Reshaping a nanobody against a GreA/GreB domain protein

The surface this nanobody covers is mostly one helical face, with a neighbouring loop, of the transcription elongation factor GreA/GreB C-terminal domain-containing protein. All structures are modelled, and whether a mutation strengthens, weakens or maintains binding is computed, not measured.

Target sequence: MDKQVLLDDVIAQLEQNVVTLTSAMEKTVDAATNEETVPEHKYDTLALEASYLAHGQAVRLEQVKSDIALLRKMVLNPFSSLDNVRLTAVVEIEDEDEVVSRFFVLPCAGGLTIEEATIKVVTPHSPLGKALIGKSIDDEVVVSIGEKLTHYAIIHLY

Starting nanobody: QVQLVESGGGLVQAGGSLRLSCAASGSTFSEQPLGWYRQAPGKQRELVAAIMSDGSAIYADSVKGRFTISRDNAKNTVYLQMNSLKPGDTAVYYCNLLSVSSYELLQYWGQGTQVTVSS

This is the structural model for those sequences.
């Protein structure tokens, strides 16, 4: 497993999101201000909503750029069977039905999938991430989402 | 999971006032843009007020000077103070949150609270 390839894939996906958000923001402004498509008597209403939505898109764009910068500074750590889960670990966990799942522990980009959706990014502040941090191989991990408890065992660490 | 719950609607005479509240659970409001939309029967939902990430507010011309949006981040609550109400303000009012912490722009909506302004 080459963890630098995994990290580079996460960064590439975020870089594509920058392109997508930039294009969406330009279209939002264009749609609200195009004199050929917006009736004059509705211009103020559409311009107000476009300003609101474009603002949200701009805030997201800056967050994605900040996350890319953070990930580019990451130093990937090697992990052995004696280590505890921490940032940059790839963790394999097994649930009660013997289903194996793999997670890459990163400070951001939670929920992104890599390696043909076989690995998912998890952050330390998510419910699963909080339960994983500090655990080691063979430890039981209990995750509470709402009223549901799910039990996992950590079986591999990279 | 973000859940939004509006309250404070009701029946009021023209010229009166109401204060709407929208409380969030499941996520923090901090620095996320929030808006109040309304939908009258047979009309499309329209934005009437929003508070931006930096705390600045924007308003539709039809409500400027009468409505004030504000928020209390410690309580995860946004407010809409509605003064000098007119029958044309009659609508279901919806709270909207733009999630800026995910890598997709997500909107969350409340179930709405009815405001009825009698003449």
């Amino acid at each position: 497993m080459d963890k630098q390839v995994l990290l580079d894939d996460v960064i590439a996906q975020l870089e594509q999101n920058v392109v997508t958000l930039t294009s969406a923001m330009e279209k939002t402004v264009d749609a609200a201000t195009n004199e050929e498509t917006v009736p004059e008597h509705k211009y103020d209403t559409l311009a107000l909503e476009a300003s609101y939505l474009a603002h949200g898109q701009a805030v997201r764009l800056e967050q994605v750029k900040s996350d890319i910068a953070l990930l580019r500074k990451m130093v990937l750590n090697p992990f052995s069977s004696l280590d505890n889960v921490r940032l940059t670990a790839v963790v394999e966990i097994e649930d009660e039905d013997e289903v194996v799942s793999r997670f890459f522990v990163l400070p951001c980009a939670g929920g992104l999938t890599i390696e043909e959706a076989t690995i998912k990014v998890v952050t330390p502040h998510s419910p699963l991430g909080k339960a994983l941090i500090g655990k080691s191989i063979d430890d039981e991990v209990v995750v509470s989402i709402g009223e549901k408890l799910t039990h996992y065992a950590i079986i591999h660490l990279y | 999971q973000v859940q939004l719950v509006e309250s404070g609607g009701g029946l009021v005479q023209a010229g009166g006032s109401l204060r709407l509240s929208c409380a969030a659970s499941g996520s923090t409001f901090s620095e996320q843009p929030l808006g109040w939309y309304r939908q009258a029967p047979g009309k499309q939902r329209e934005l009437v007020a929003a508070i931006m990430s930096d705390g600045s507010a924007i308003y539709a011309d039809s409500v400027k000077g009468r409505f004030t949006i504000s928020r209390d981040n410690a309580k995860n609550t946004v407010y809409l103070q509605m003064n000098s109400l007119k029958p044309g303000d009659t609508a279901v009012y919806y709270c909207n949150l733009l999630s800026v912490s995910s890598y997709e722009l997500l909107q969350y909506w409340g179930q709405g609270t009815q405001v009825t302004v009698s003449s």

Numbering runs sequentially along each chain, without an antibody scheme. At the start, the nanobody's framework and CDR loops surround target Tyr52, with Leu48, Glu49 and His55 alongside, while CDR3 reaches target Arg60 and Ala109. Each trial mutates the best design so far, initially the starting nanobody, and is compared with it.

1. What happens to binding with methionine in place of Leu34, glutamine in place of Leu98 and leucine in place of Val100? Predicted binding increases. In CDR3, Gln98 still packs against target Tyr52 and Leu53, and its amide adds a hydrogen bond to Tyr52's backbone that leucine's side chain cannot make. Leu100 leaves target Gly56 but gains a backbone hydrogen bond to Arg60, while CDR1 position 34 only grazes Tyr52. The new bonds plausibly help, and all three mutations carry forward.

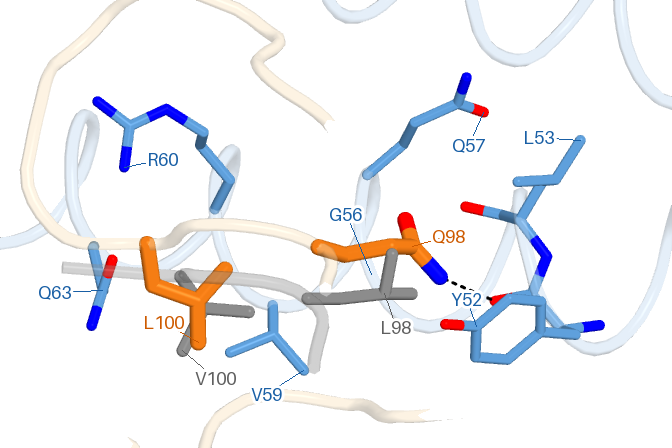
Leucine in place of Val100 and glutamine in place of Leu98 near target Tyr52 and Arg60, with old side chains gray, new ones orange and target residues blue. Dashes in these pictures mark polar contacts in a single prediction; the text counts only contacts that most of the models share.

2. How do aspartate in place of Gln32, threonine in place of Asp54, alanine in place of Leu100 and aspartate in place of Ser102 change affinity? They are predicted to raise it. Ala100 gives up packing on target Arg60, but positions 100 and 102 keep their backbone hydrogen bonds to it, and nanobody Ser99 adds another. Nanobody Tyr103 trades its bond to target Ala109 for a backbone pairing with Gly110. Asp32 and Thr54 make little or no contact, so a resettled CDR3 may explain the gain. All four are kept.

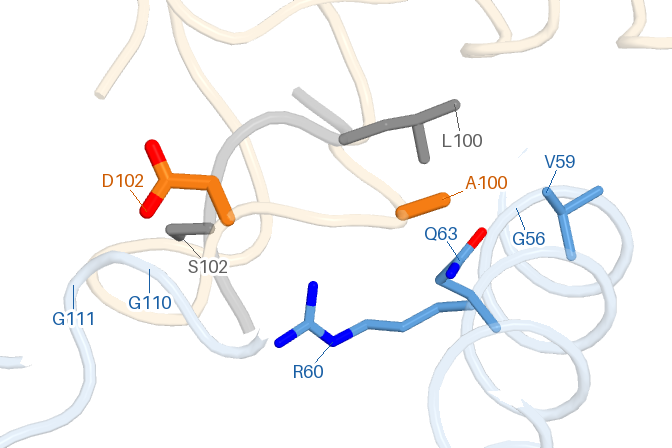
Alanine in place of Leu100 and aspartate in place of Ser102, with target Val59, Arg60 and Gly110.

3. Tighter or looser binding with proline in place of Ser53, valine in place of Ala100 and asparagine in place of Tyr103? Much looser, in the model. Proline, lacking serine's hydroxyl and backbone NH, loses CDR2's hydrogen bonds to target His55. Asn103 bonds to the target's loop backbone but lacks the ring that packed against Leu14, Val64 and Leu112. Val100 loses its bond to target Arg60, and the pose shifts. Any of these losses could matter.

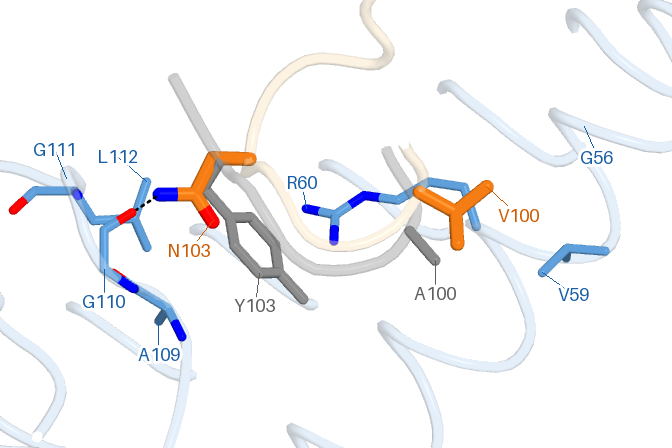
Asparagine in place of Tyr103 and valine in place of Ala100, with target Arg60, Ala109 and Leu112.

4. Is binding worse or better with valine in place of Ala50, tyrosine in place of Ala100 and tyrosine in place of Glu104? Far worse, by prediction. No reliable pose emerges, so the cause is uncertain. The alanines sat against target Tyr52 and Val59, where larger groups may crowd, and tyrosine cannot reproduce Glu104's salt bridge to target Lys120.

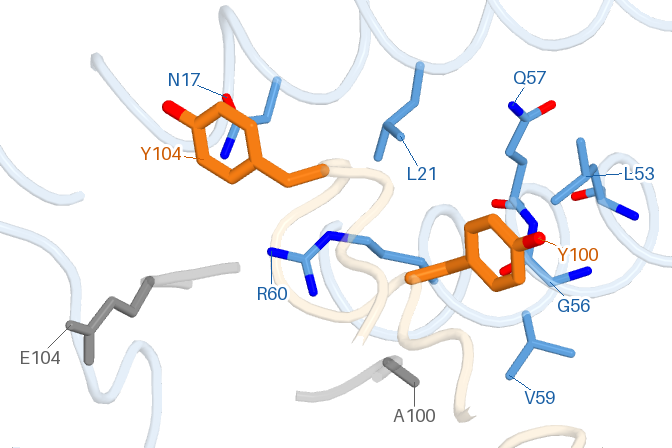
Tyrosine in place of Ala100 and of Glu104, laid onto the earlier pose, with target Gln57, Val59 and Arg60.

5. Would you expect leucine in place of Met34, leucine in place of Ala100 and alanine in place of Ser101 to push affinity up or down? Down, the computation says. Leu100 adds packing on target Arg60 but loses the backbone bond to it, and Ala101 drops serine's faint contacts. Nanobody Tyr103 loses target Gly110 and Leu112, suggesting a less well seated CDR3.

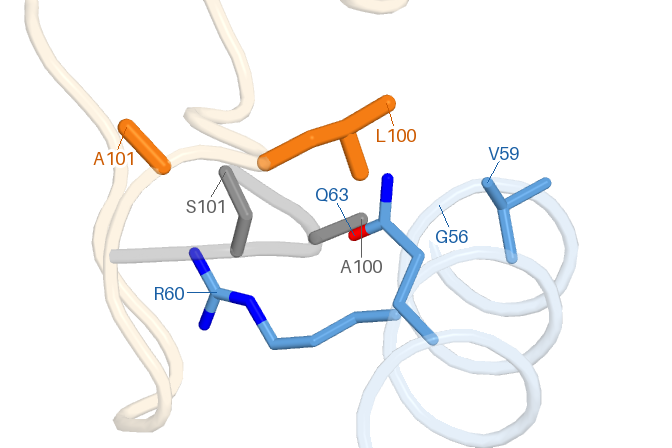
Leucine in place of Ala100 and alanine in place of Ser101, with target Val59, Arg60 and Gln63.

6. Are threonine in place of Ala57, isoleucine in place of Gln98 and methionine in place of Gln107 favourable or unfavourable? Strongly unfavourable, as modelled. Ile98 preserves the packing but not the hydrogen bond to target Tyr52's backbone. Met107 gains packing on target Leu53, and Thr57 stays clear of the interface. The missing bond is a plausible cause, though it is not tested alone.

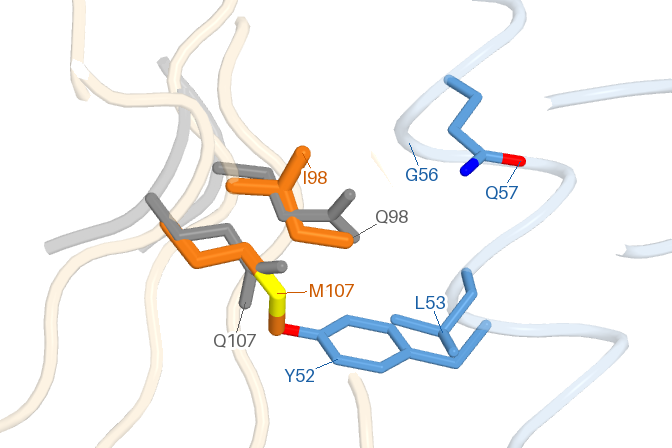
Isoleucine in place of Gln98 and methionine in place of Gln107, with target Tyr52 and Leu53.

7. What happens to binding with isoleucine in place of Met34, aspartate in place of Ala100 and phenylalanine in place of Ser101? Computed binding decreases. Asp100 forms a salt bridge with target Arg60, but nanobody positions 99, 100 and 102 lose their backbone bonds to that arginine. Phe101 finds no stable contact, and Ile34 remains marginal. The charge pair apparently cannot make up for the lost network.

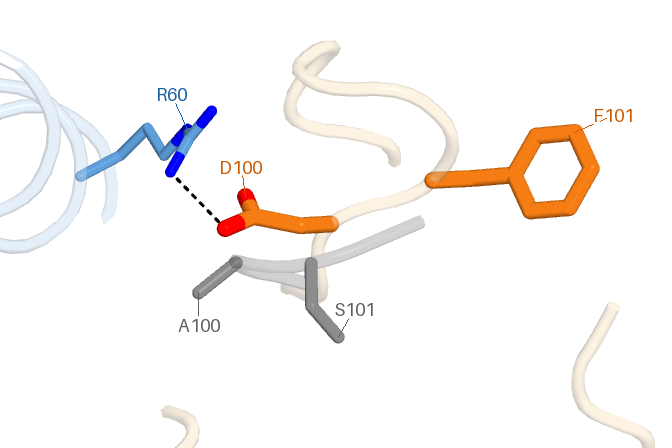
Aspartate in place of Ala100 and phenylalanine in place of Ser101 beside target Arg60, with the old binder laid onto the new pose.

8. How do leucine in place of Met34, leucine in place of Gln98 and aspartate in place of Ala100 change affinity? They are expected to lower it sharply. The nanobody binds in another pose: Asp100 again pairs with target Arg60, while Leu98 leaves Tyr52 for Val59 and Arg60. Both leucines were in the starting design, so the combination may be what displaces it.

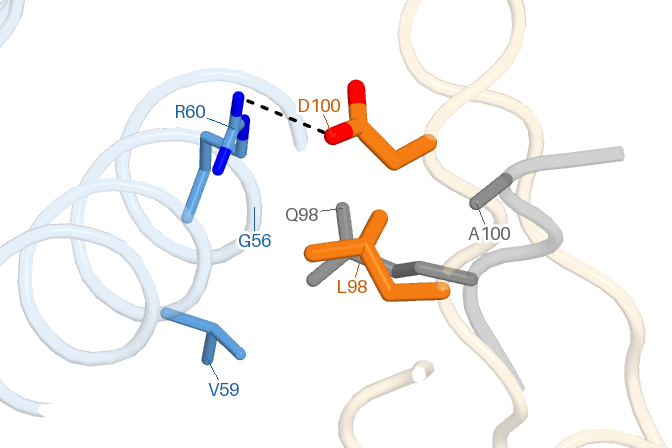
Leucine in place of Gln98 and aspartate in place of Ala100 near target Val59 and Arg60, with the old binder laid onto the new pose.

9. Tighter or looser binding with valine in place of Met34, valine in place of Leu97 and tyrosine in place of Leu106? Tighter, in the model. Tyr106 in CDR3 keeps leucine's packing on target Arg60 and adds a hydrogen bond to Asn17. Positions 34 and 97 only brush target Tyr52, before and after, so the tyrosine is the likeliest contributor. All three carry forward.

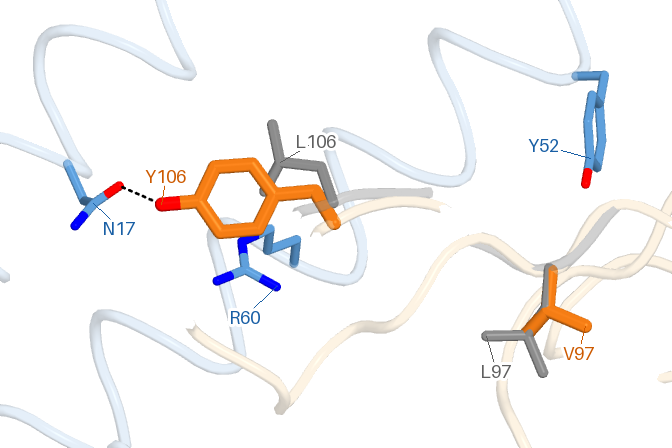
Tyrosine in place of Leu106 and valine in place of Leu97, with target Asn17, Tyr52 and Arg60.

10. Is binding worse or better with leucine in place of Ala100, glycine in place of Ser101 and leucine in place of Tyr106? Worse, by prediction. Ala100 rests on target Gln63 in the best design so far, whereas Leu100 packs on Val59 and Arg60 and bonds to the latter. Gly101 makes only faint contact. Leu106 gives up the hydrogen bond to target Asn17, which may outweigh the gains.

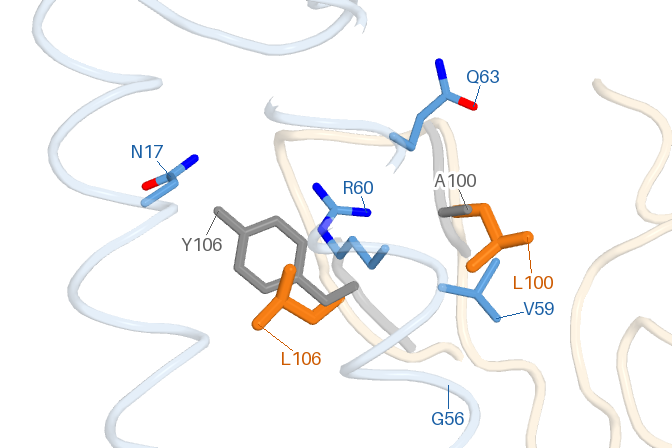
Leucine in place of Ala100 and of Tyr106, with target Asn17, Arg60 and Gln63.

11. In your view, do isoleucine in place of Val34, aspartate in place of Ser53 and glutamate in place of Ser101 push affinity up or down? Neither, it seems from the prediction. Asp53 loses the backbone bond to target His55 but keeps a side-chain bond and packs on His55 and Val59. Glu101 leans on target Gln63, and Ile34 stays peripheral. Gains and losses may cancel, and the mutations are not kept.

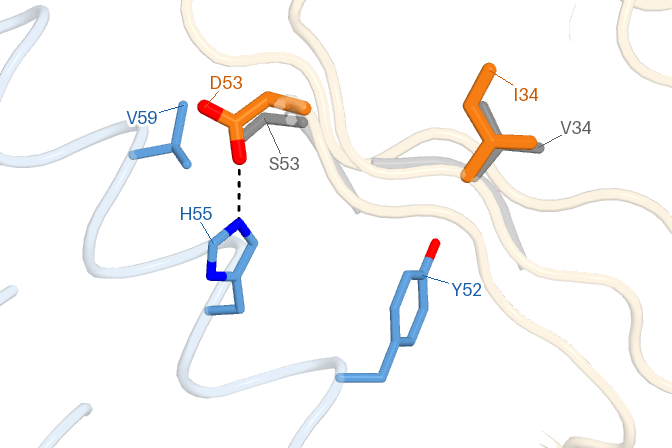
Aspartate in place of Ser53 and isoleucine in place of Val34, with target Tyr52, His55 and Val59.

12. Are valine in place of Pro33, asparagine in place of Met52, tyrosine in place of Asn96 and tyrosine in place of Ala100 favourable or unfavourable? Very unfavourable, as computed. The model cannot place this variant with confidence. Nanobody Pro33, Met52 and Asn96 all enclosed target Tyr52, with Asn96 hydrogen bonding to it, so that pocket is probably disrupted. Tyr100 may also be too bulky.

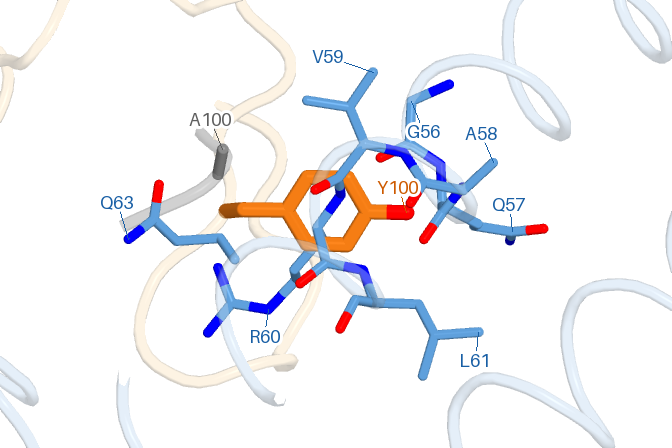
Tyrosine in place of Ala100, laid onto the earlier pose, with target Val59, Arg60 and Gln63.

13. What happens to binding with histidine in place of Ile58, arginine in place of Tyr59, tyrosine in place of Val97 and threonine in place of Asp102? Predicted binding falls steeply. The pose moves, and none of the new residues holds a contact. Ile58's hydrophobic packing on target Leu48 and Tyr52 disappears, as do the bonds from nanobody positions 99 and 102 to target Arg60. The contacts do not single out a cause.

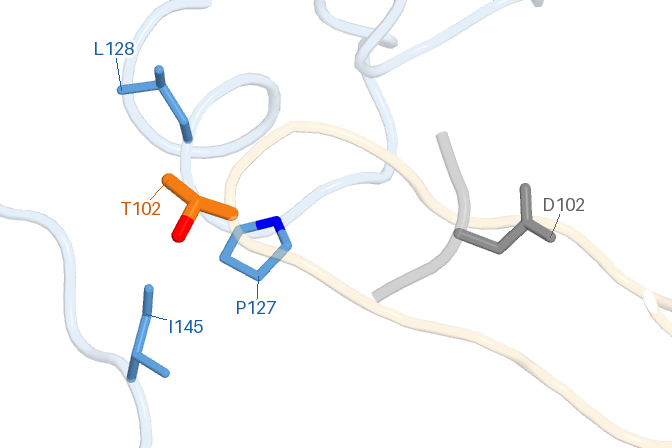
Threonine in place of Asp102, with target Pro127, Leu128 and Ile145 and the old binder laid onto the new pose.

14. How do phenylalanine in place of Met52, leucine in place of Val97, glycine in place of Ser101 and leucine in place of Tyr106 change affinity? They are predicted to lower it greatly. Phe52 still packs on target Tyr52 and His55, but neighbouring Ser53 loses its bonds to His55, perhaps displaced by the rigid ring. Positions 97 and 101 stay marginal, while Leu106 again forfeits the bond to target Asn17.

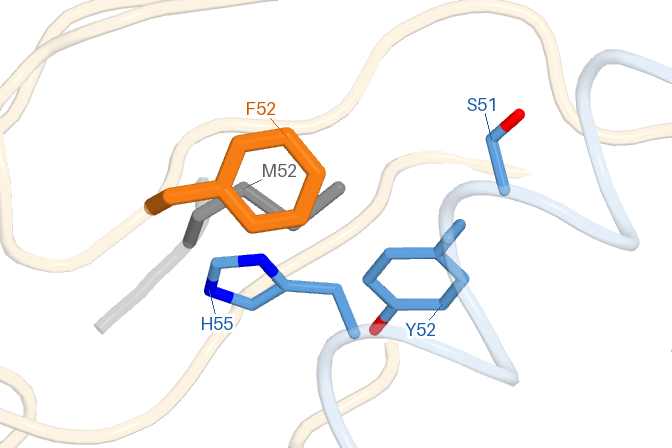
Phenylalanine in place of Met52, with target Ser51, Tyr52 and His55.

15. Tighter or looser binding with aspartate in place of Ala50, phenylalanine in place of Ile58 and lysine in place of Ser99? Far looser, in the model. With no dependable pose, the reasons are conjecture. Asp50 could bury a charge against target Tyr52, Phe58 could crowd target Leu48, and Lys99 could repel target Arg60, to which serine's backbone was bonded.

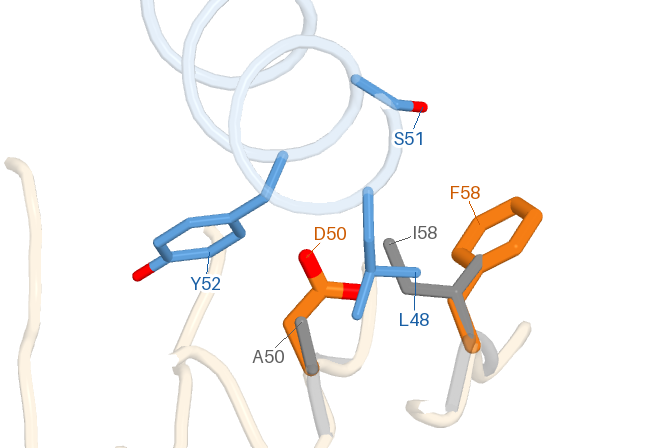
Phenylalanine in place of Ile58 and aspartate in place of Ala50, laid onto the earlier pose, with target Leu48 and Tyr52.

The best design overall comes from trial 9 and includes the mutations of trials 1 and 2, except where later replaced. It is predicted to bind far better than the start, with a confidently modelled interface.

Final nanobody: QVQLVESGGGLVQAGGSLRLSCAASGSTFSEDPVGWYRQAPGKQRELVAAIMSTGSAIYADSVKGRFTISRDNAKNTVYLQMNSLKPGDTAVYYCNVQSASDYELYQYWGQGTQVTVSS

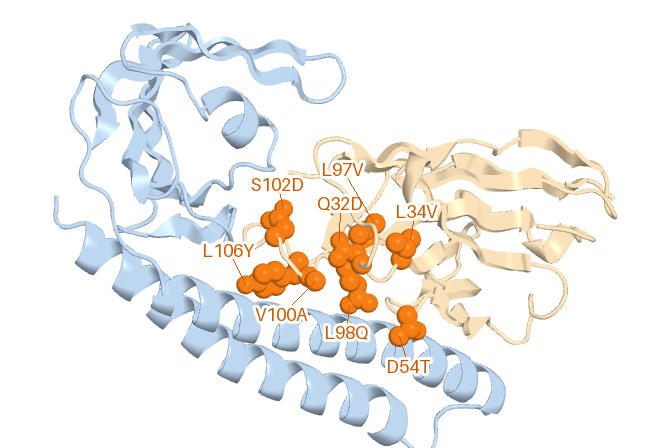
The final complex, with the target pale blue, the nanobody pale orange and side chains that differ from the start as orange spheres.

The predictions favour a snug pocket around target Tyr52: small Ala50, nonpolar Pro33, Leu47, Met52 and Ile58, and hydrogen-bonding Asn96 and Gln98 on the nanobody. Framework Tyr37 bonds to target Glu49, and serine or aspartate at position 53 bonds to target His55. In CDR3, they favour a small residue at 100, backbone bonds from 99 and 102 to target Arg60, and acidic Glu104 opposite target Lys120. Tyrosines at 103 and 106 combine packing with hydrogen bonds to target Asp67 and Asn17, respectively.

Because mutations always come in groups, these preferences are inferences. The predictions argue against adding bulk or charge to the pocket around target Tyr52, putting proline at nanobody position 53, and trading hydrogen bonds for hydrophobic packing or a salt bridge to target Arg60.